How can a binder grip a stretch of β-sheet where aromatic and aliphatic side chains lie among aspartates and glutamates? Nonpolar groups benefit from being covered, while acids give up their water reluctantly unless they gain a polar partner. This is the problem posed by a site on a response regulator receiver protein from Eubacteriales.

The target sequence, possibly a single domain of the protein: MEVRVEEFIEGKEEIVIRCKKKTNYIDGLIKYINGYHKKMSVIDDGKIVLIDPKEVYYFESVDNIVFVYLKDQIYQSKYTLSELTEKLSQCGFFRCSKSMVININTILSLKSQAGNRIDATLKNGEHIVISRRYAKEFRRILGGEQ

The starting design, a helical minibinder of 82 residues: SSEEAKRLQKRVKKLVIDAQGAGNFDLHNQAKALLRVVYKVAQDAKAFQAMLPEFEAELARLQAALKKYIEEQAKKYGIKLQ

Modelled complex:
Amino acid sequence: MEVRVEEFIEGKEEIVIRCKKKTNYIDGLIKYINGYHKKMSVIDDGKIVLIDPKEVYYFESVDNIVFVYLKDQIYQSKYTLSELTEKLSQCGFFRCSKSMVININTILSLKSQAGNRIDATLKNGEHIVISRRYAKEFRRILGGEQ
Amino acid sequence: SSEEAKRLQKRVKKLVIDAQGAGNFDLHNQAKALLRVVYKVAQDAKAFQAMLPEFEAELARLQAALKKYIEEQAKKYGIKLQ
Repeated sequence: MEVRVEEFIEGKEEIVIRCKKKTNYIDGLIKYINGYHKKMSVIDDGKIVLIDPKEVYYFESVDNIVFVYLKDQIYQSKYTLSELTEKLSQCGFFRCSKSMVININTILSLKSQAGNRIDATLKNGEHIVISRRYAKEFRRILGGEQ
Repeated sequence: SSEEAKRLQKRVKKLVIDAQGAGNFDLHNQAKALLRVVYKVAQDAKAFQAMLPEFEAELARLQAALKKYIEEQAKKYGIKLQ
């Protein structure tokens, strides 16, 4: 089996598996690729802990302290919200206010609010407001714009 | 001390998680407010030590309020607590 890598300037990155037949070996390789996790570092008790970004519900910045909220854990991050947005934008993270970056994949439902705001209900039942400044871009991302 | 701050921070984090899990979002928001202040003040050990009695009192108040809420919800829906 040959591995080829093609670099290009623009376009979406992809992995292409060309095979004569989808064998158990190929199925195992697909499972490994799909199970590949990108870890991120957070802070717990002054210690660095590696977590799966998919488990994060949101980040919140208050007085230059960035809190990381998971289902059953709360950590801190050394990164700013702007840095987190940049690092994690491909993982479904969206800056929803001056003080918050939300994981879109944890949203259960959306409801329009007055002042062109959006109320997001998360899988844990928590309500997060997407502020007016960010709501237009949010709708564009979800609806494919227009 | 630093160990007292870490123990308090851990206890407040648990309260935030428990309040969220119980679905009481008013208590959840109050617990988050306490968490933020505790983390901010803990940056200065002297200030933290001076504020510790107030932090313990607020934590105890919120814990009691959450316990009462959970007991009321259990009664309302016929759920037996252990």

All structures here are models, and the effect of each change on binding is calculated rather than measured. Each trial modifies the best design so far, called the template, and is compared with it.

## Trial 1

Problem: What happens when I17Q on the binder's first helix joins L35F and Y39F on its second?

Solution: Predicted binding is far weaker. I17 lies against target D72, Q73 and I74, whereas glutamine reaches only D72, hydrogen bonding to its backbone. F35 keeps the leucine's partners, target F67 and I74. F39 adds contact with target I65 but lacks the hydroxyl that bonded to target Q76. Lost packing at 17 may matter, though the three effects cannot be separated.

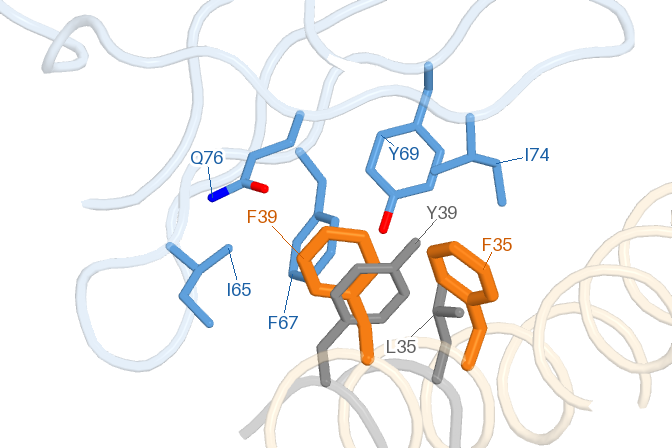
Y39F and L35F near target I65, F67, Y69, I74 and Q76, with old side chains gray, new ones orange and target residues blue. Only one of the repeated predictions is pictured each time, with dashes for its possible hydrogen bonds; some don't hold up in repeat predictions, and the text doesn't count them.

## Trial 2

Problem: How does Y39K fare on this acid-rich surface?

Solution: The calculation strongly disfavors it and finds no reliable placement for the binder. Y39 rests on target F67 and Q76 and hydrogen bonds to the latter. Neither partner is acidic, so lysine probably gives up the ring's packing for little return.

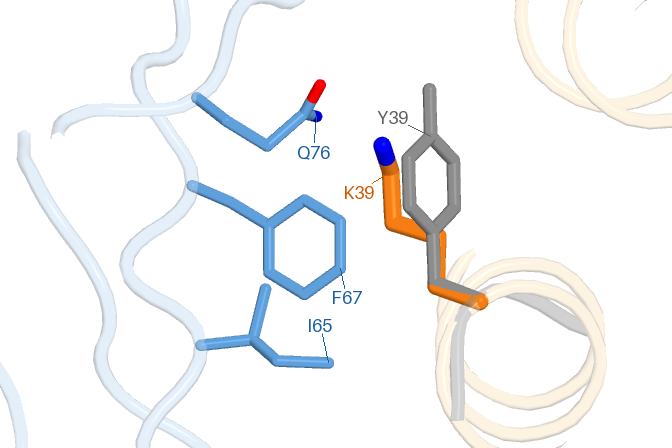
Y39K laid onto the template's pose, beside target I65, F67 and Q76.

## Trial 3

Problem: What do K13R, F25L and R36E do together?

Solution: Predicted binding is greatly reduced, and the arrangement of the complex becomes uncertain. In the template, K13 forms a salt bridge with target D44, F25 covers target G125 and E126, and R36 pairs with target E60. Glutamate at 36 would set acid against acid, a plausible penalty, although the other changes may contribute.

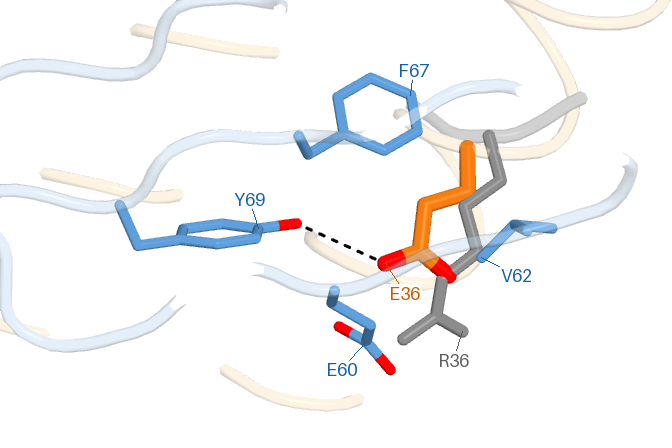
R36E with target E60, V62, F67 and Y69.

## Trial 4

Problem: Where does a design with V16T, H28Y and R36H stand?

Solution: It comes out ahead in the prediction and becomes the template. T16 touches target I74, as valine did. Y28 keeps the contact with target E126 and extends a hydrogen bond to target Y58. H36 gives up the salt bridge to target E60, but its ring sits against target V62 and F67 and hydrogen bonds to target Y69.

Elsewhere, Q20 gains a bond to the backbone of target K71, while K32 loses its salt bridge to target E126 and Y39 its bond to target Q76. Rings bearing polar groups plausibly suit this mixed surface, but no single change can take the credit.

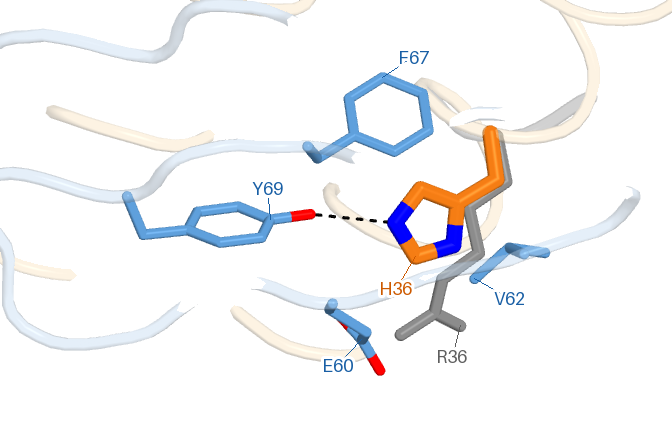
R36H among target E60, V62, F67 and Y69.

## Trial 5

Problem: What follows from placing aliphatic side chains along the second helix with F25L, Y28L and K32V?

Solution: Predicted binding is much weaker, with no dependable model of the complex. The template's Y28 and K32 both hydrogen bond to target Y58, and K32 pairs with target E60. Leucine and valine can do neither, and may leave those polar groups unsatisfied. The F25 ring over target N124, G125 and E126 also disappears.

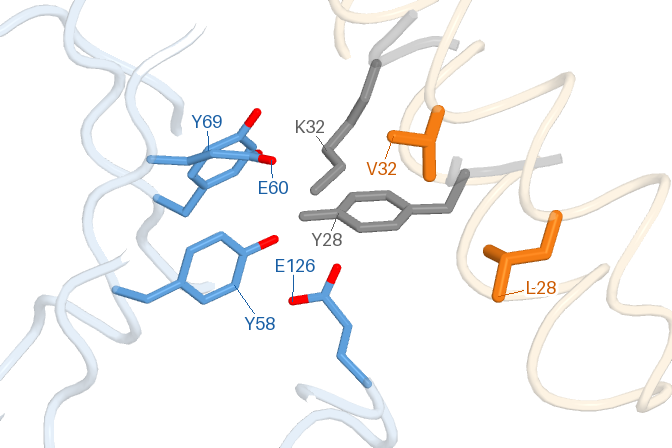
K32V and Y28L with target Y58, E60, Y69 and E126.

## Trial 6

Problem: V12I, A33D and Q49E alter one position in each helix. What is their combined effect?

Solution: The variant falls far behind in the prediction and sits differently on the target. None of these positions touches the target consistently, before or after, so contacts do not explain the result. One possibility is that aspartate, a poor helix former, disturbs the second helix.

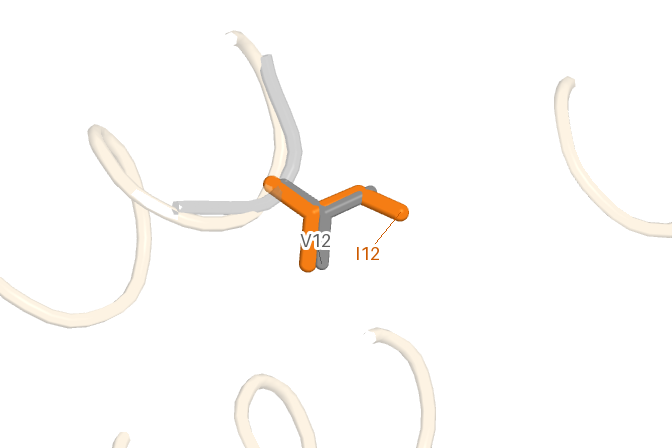
V12I, with the template laid onto the variant's pose.

## Trial 7

Problem: What does F25L do by itself?

Solution: It sharply reduces predicted binding. Phenylalanine spans target N124, G125 and E126, while leucine finds no lasting contact. The binder shifts: K13 leaves target D44 for target E126, and T16 loses target I74. Glycine leaves the backbone exposed, and a flat ring probably covers it better than a branched chain does. This change may account for part of the losses in trials 3 and 5.

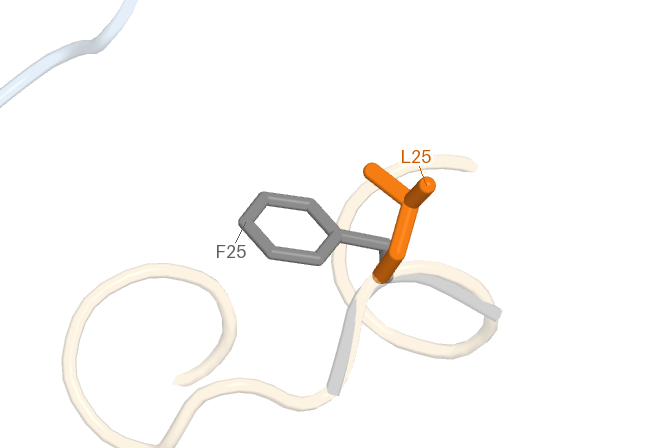
F25L, with the template superimposed on the variant's pose.

## Trial 8

Problem: How does the combination T16I, I17N and Y39L compare with the template?

Solution: It is heavily disfavored by the calculation. I16 still meets target I74, but N17 trades packing against target Q73 and I74 for a backbone hydrogen bond at target D72. L39 retains target F67 and loses Q76. As in trial 1, an amide at 17 accompanies removal of the tyrosine at 39, so either or both could be responsible.

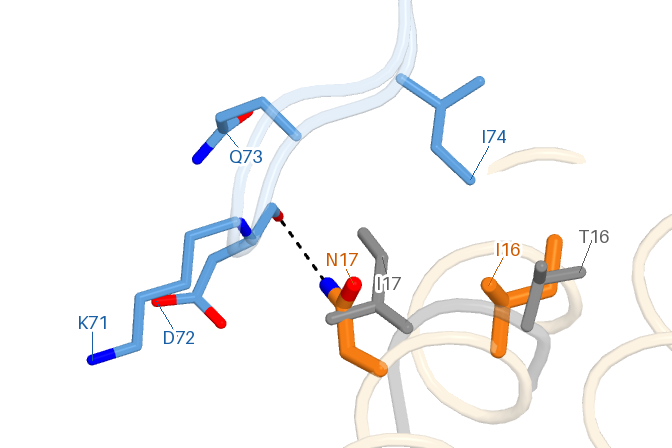
I17N and T16I beside target K71, D72, Q73 and I74.

## Trial 9

Problem: Q20S exchanges one polar side chain for another on the first helix. How does the prediction respond?

Solution: Predicted binding is weaker. Glutamine links two target loops, hydrogen bonding to the K71 backbone and to N124. Serine instead bonds to the backbone of target H127, in a shifted complex where K13 no longer pairs with target D44. It is probably too short to span the loops.

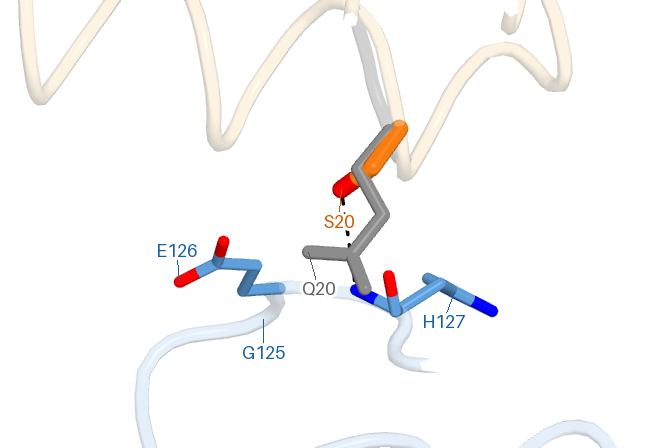
Q20S near target G125, E126 and H127, with the template laid onto the variant's pose.

## Trial 10

Problem: What happens when T16V restores the original residue at this first-helix position?

Solution: Predicted binding is improved, and this design becomes the template. Both residues contact target I74, but valine has a methyl in place of threonine's hydroxyl, which likely suits that nonpolar neighbor. Hydrogen bonds also appear from Y28 to target E126 and from Y39 to target Q76. The gain in trial 4 therefore seems to come from H28Y, R36H or both.

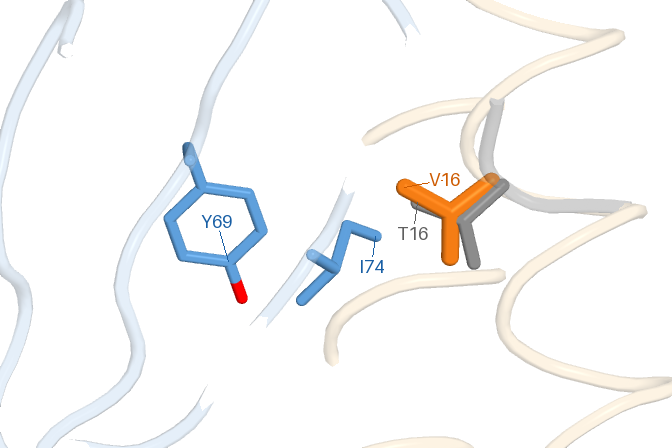
T16V beside target Y69 and I74.

## Trial 11

Problem: Does K40R, on the second helix, make a difference?

Solution: Predicted binding is essentially unchanged, so the template keeps lysine. Either side chain lies against target D63 and forms a salt bridge with it, suggesting that the shape of the positive group matters little here.

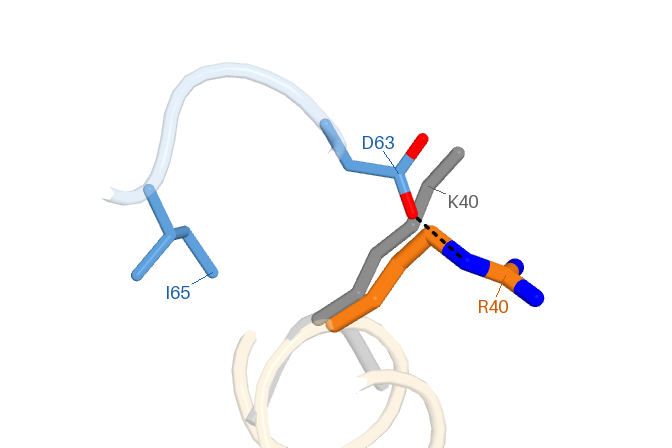
K40R with target D63 and I65.

## Trial 12

Problem: What is the result of D18E, Y28R and V37L?

Solution: This design comes out behind in the prediction. R28 makes a salt bridge to target E126 but loses tyrosine's hydrogen bond to target Y58. Q20 also lets go of target K71, and F25 of target N124. A charge pair may be a poor exchange for a ring that serves both partners. Binder positions 18 and 37 stay out of regular contact, though indirect effects remain possible.

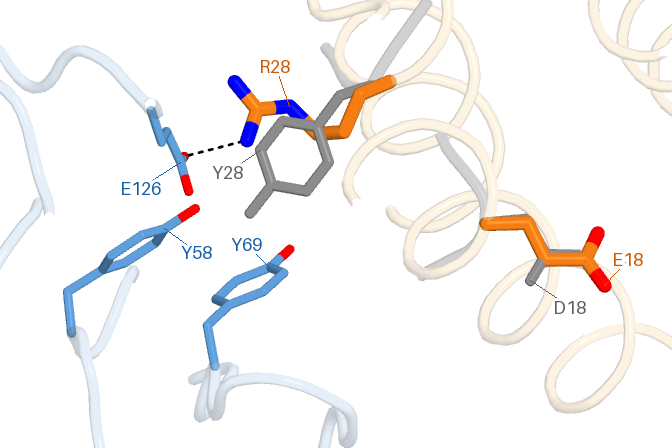
Y28R and D18E, shown with target Y58, Y69 and E126.

## Trial 13

Problem: E71K reverses a charge on the binder's third helix. What does that do?

Solution: The calculation has no clear preference, and the template stays. Neither residue makes a persistent contact with the target, and extra positive charge away from the interface appears to offer little.

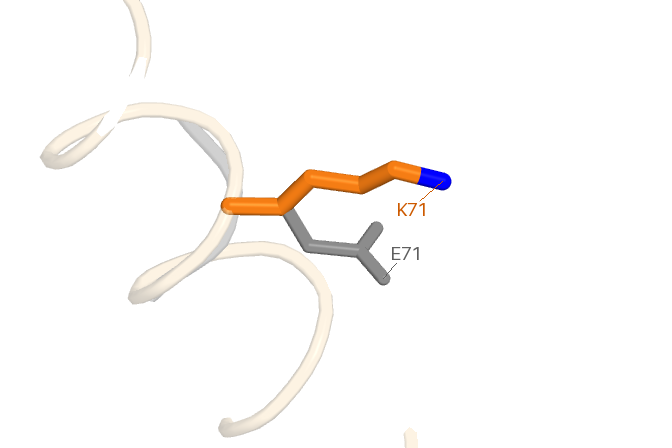
E71K on the binder.

## Trial 14

Problem: How does L35M, in the second helix, affect the design?

Solution: Predicted binding is about the same, and leucine is retained. Methionine keeps target F67 and I74 and also reaches target Y69. H36 gains a hydrogen bond to target E60, while Y39 loses its bond to target Q76. This nonpolar patch seems to accept either side chain.

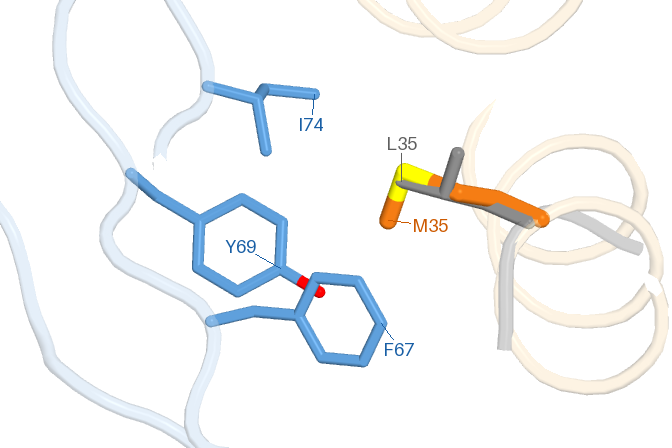
L35M against target F67, Y69 and I74.

## Trial 15

Problem: What happens when Y39N puts a small amide in place of the ring?

Solution: Predicted binding is reduced. Tyrosine engages target F67 and Q76. Asparagine touches target F67 and I74 and hydrogen bonds to target Y69, with the binder in a different orientation. Together with trial 2, this suggests that tyrosine's size and reach help seat the helix.

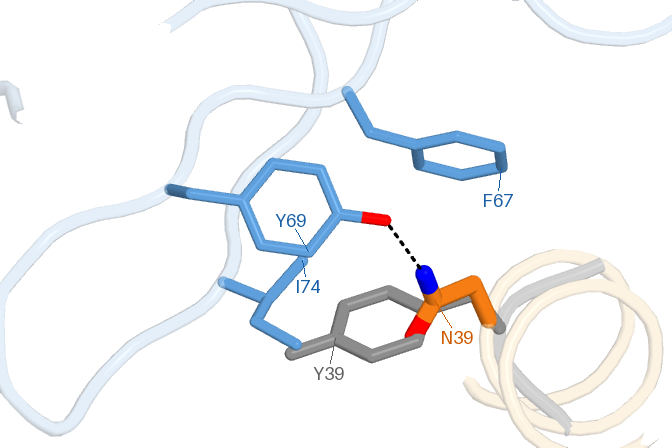
Y39N near target F67, Y69 and I74, with the template laid onto the variant's pose.

## Trial 16

Problem: How do V16L, Y28E and K32L fare as a set?

Solution: They are strongly disfavored by the calculation, which yields no convincing complex. The template's K32 pairs with target E60 and E126, and Y28 bonds to target Y58 and E126. Removing the lysine while adding an acid probably turns attraction into repulsion. The effect of a larger residue at 16, beside target I74, cannot be separated out.

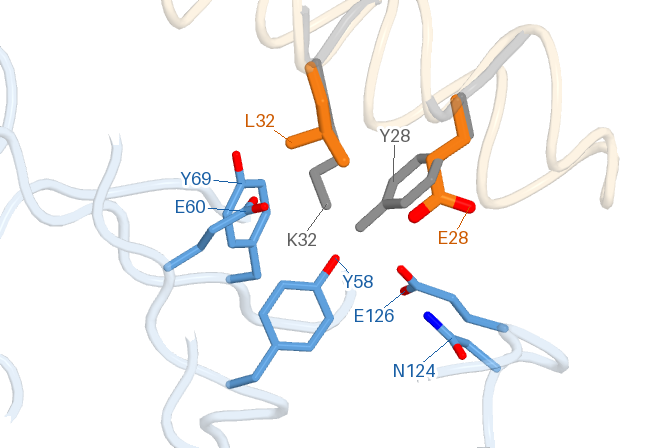
K32L and Y28E laid onto the template's pose, with target Y58, E60, Y69, N124 and E126.

## Trial 17

Problem: What comes of combining K6R, L35P and Y39K?

Solution: Predicted binding is far weaker, and the binder cannot be placed with confidence. In the template, K6 touches target D45, L35 covers target F67 and I74, and Y39 meets target F67 and Q76. Proline is likely to distort the second helix, and Y39K alone already carries a large penalty in trial 2.

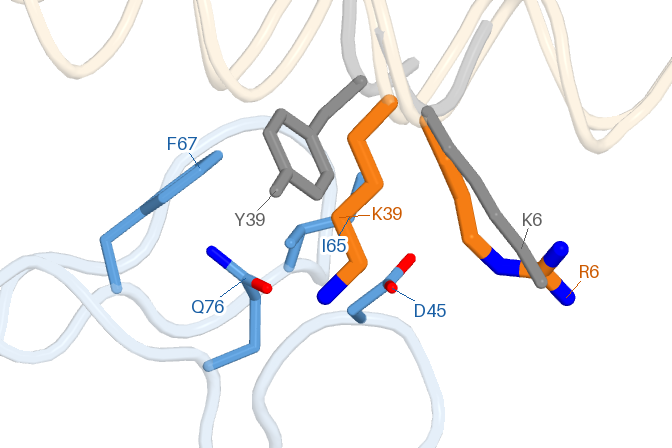
Y39K and K6R laid onto the template's pose, with target D45, I65, F67 and Q76.

## Trial 18

Problem: K6I removes a charge early in the first helix. What is the effect?

Solution: Predicted binding is roughly unchanged, and the change is not carried forward. Lysine rests against target D45 without a salt bridge, and isoleucine makes the same contact, so the charge seems dispensable.

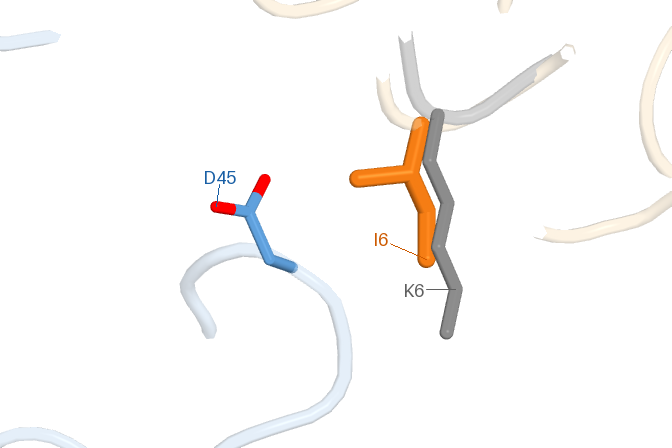
K6I beside target D45.

## The resulting design

The best design overall is the template from trial 10, which differs from the start by H28Y and R36H. Its predicted binding is far stronger than the starting design's, and its interface is modelled with confidence.

Its sequence: SSEEAKRLQKRVKKLVIDAQGAGNFDLYNQAKALLHVVYKVAQDAKAFQAMLPEFEAELARLQAALKKYIEEQAKKYGIKLQ

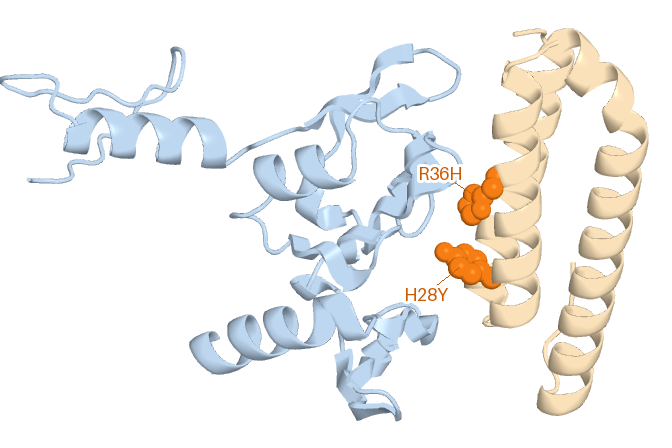
The whole final complex, with the target pale blue, the binder pale orange and side chains that differ from the start as orange spheres.

The predictions favor a binder whose first two helices match the site patch by patch. On the first helix, nonpolar V16 and I17 cover target I74, K13 pairs with target D44, and the long amide of Q20 links target K71 and N124. On the second, single changes support a flat ring at 25 over target G125 and tyrosine at 39 against target F67 and Q76. Y28 and H36, supported as a pair, combine ring packing with hydrogen bonds to target Y58 and Y69. Between them, K32 answers target E60 and E126, although it is only ever replaced alongside other residues.

The calculation tolerates leucine or methionine at binder position 35, lysine or arginine at 40, and lysine or isoleucine at 6. It disfavors leucine at 25, serine at 20, threonine at 16, and lysine or asparagine at 39. With less certainty, since the evidence comes from combined changes, it also argues against amides at 17, acids at 28 or 36, aliphatic residues at 32, and helix-disrupting residues within the second helix.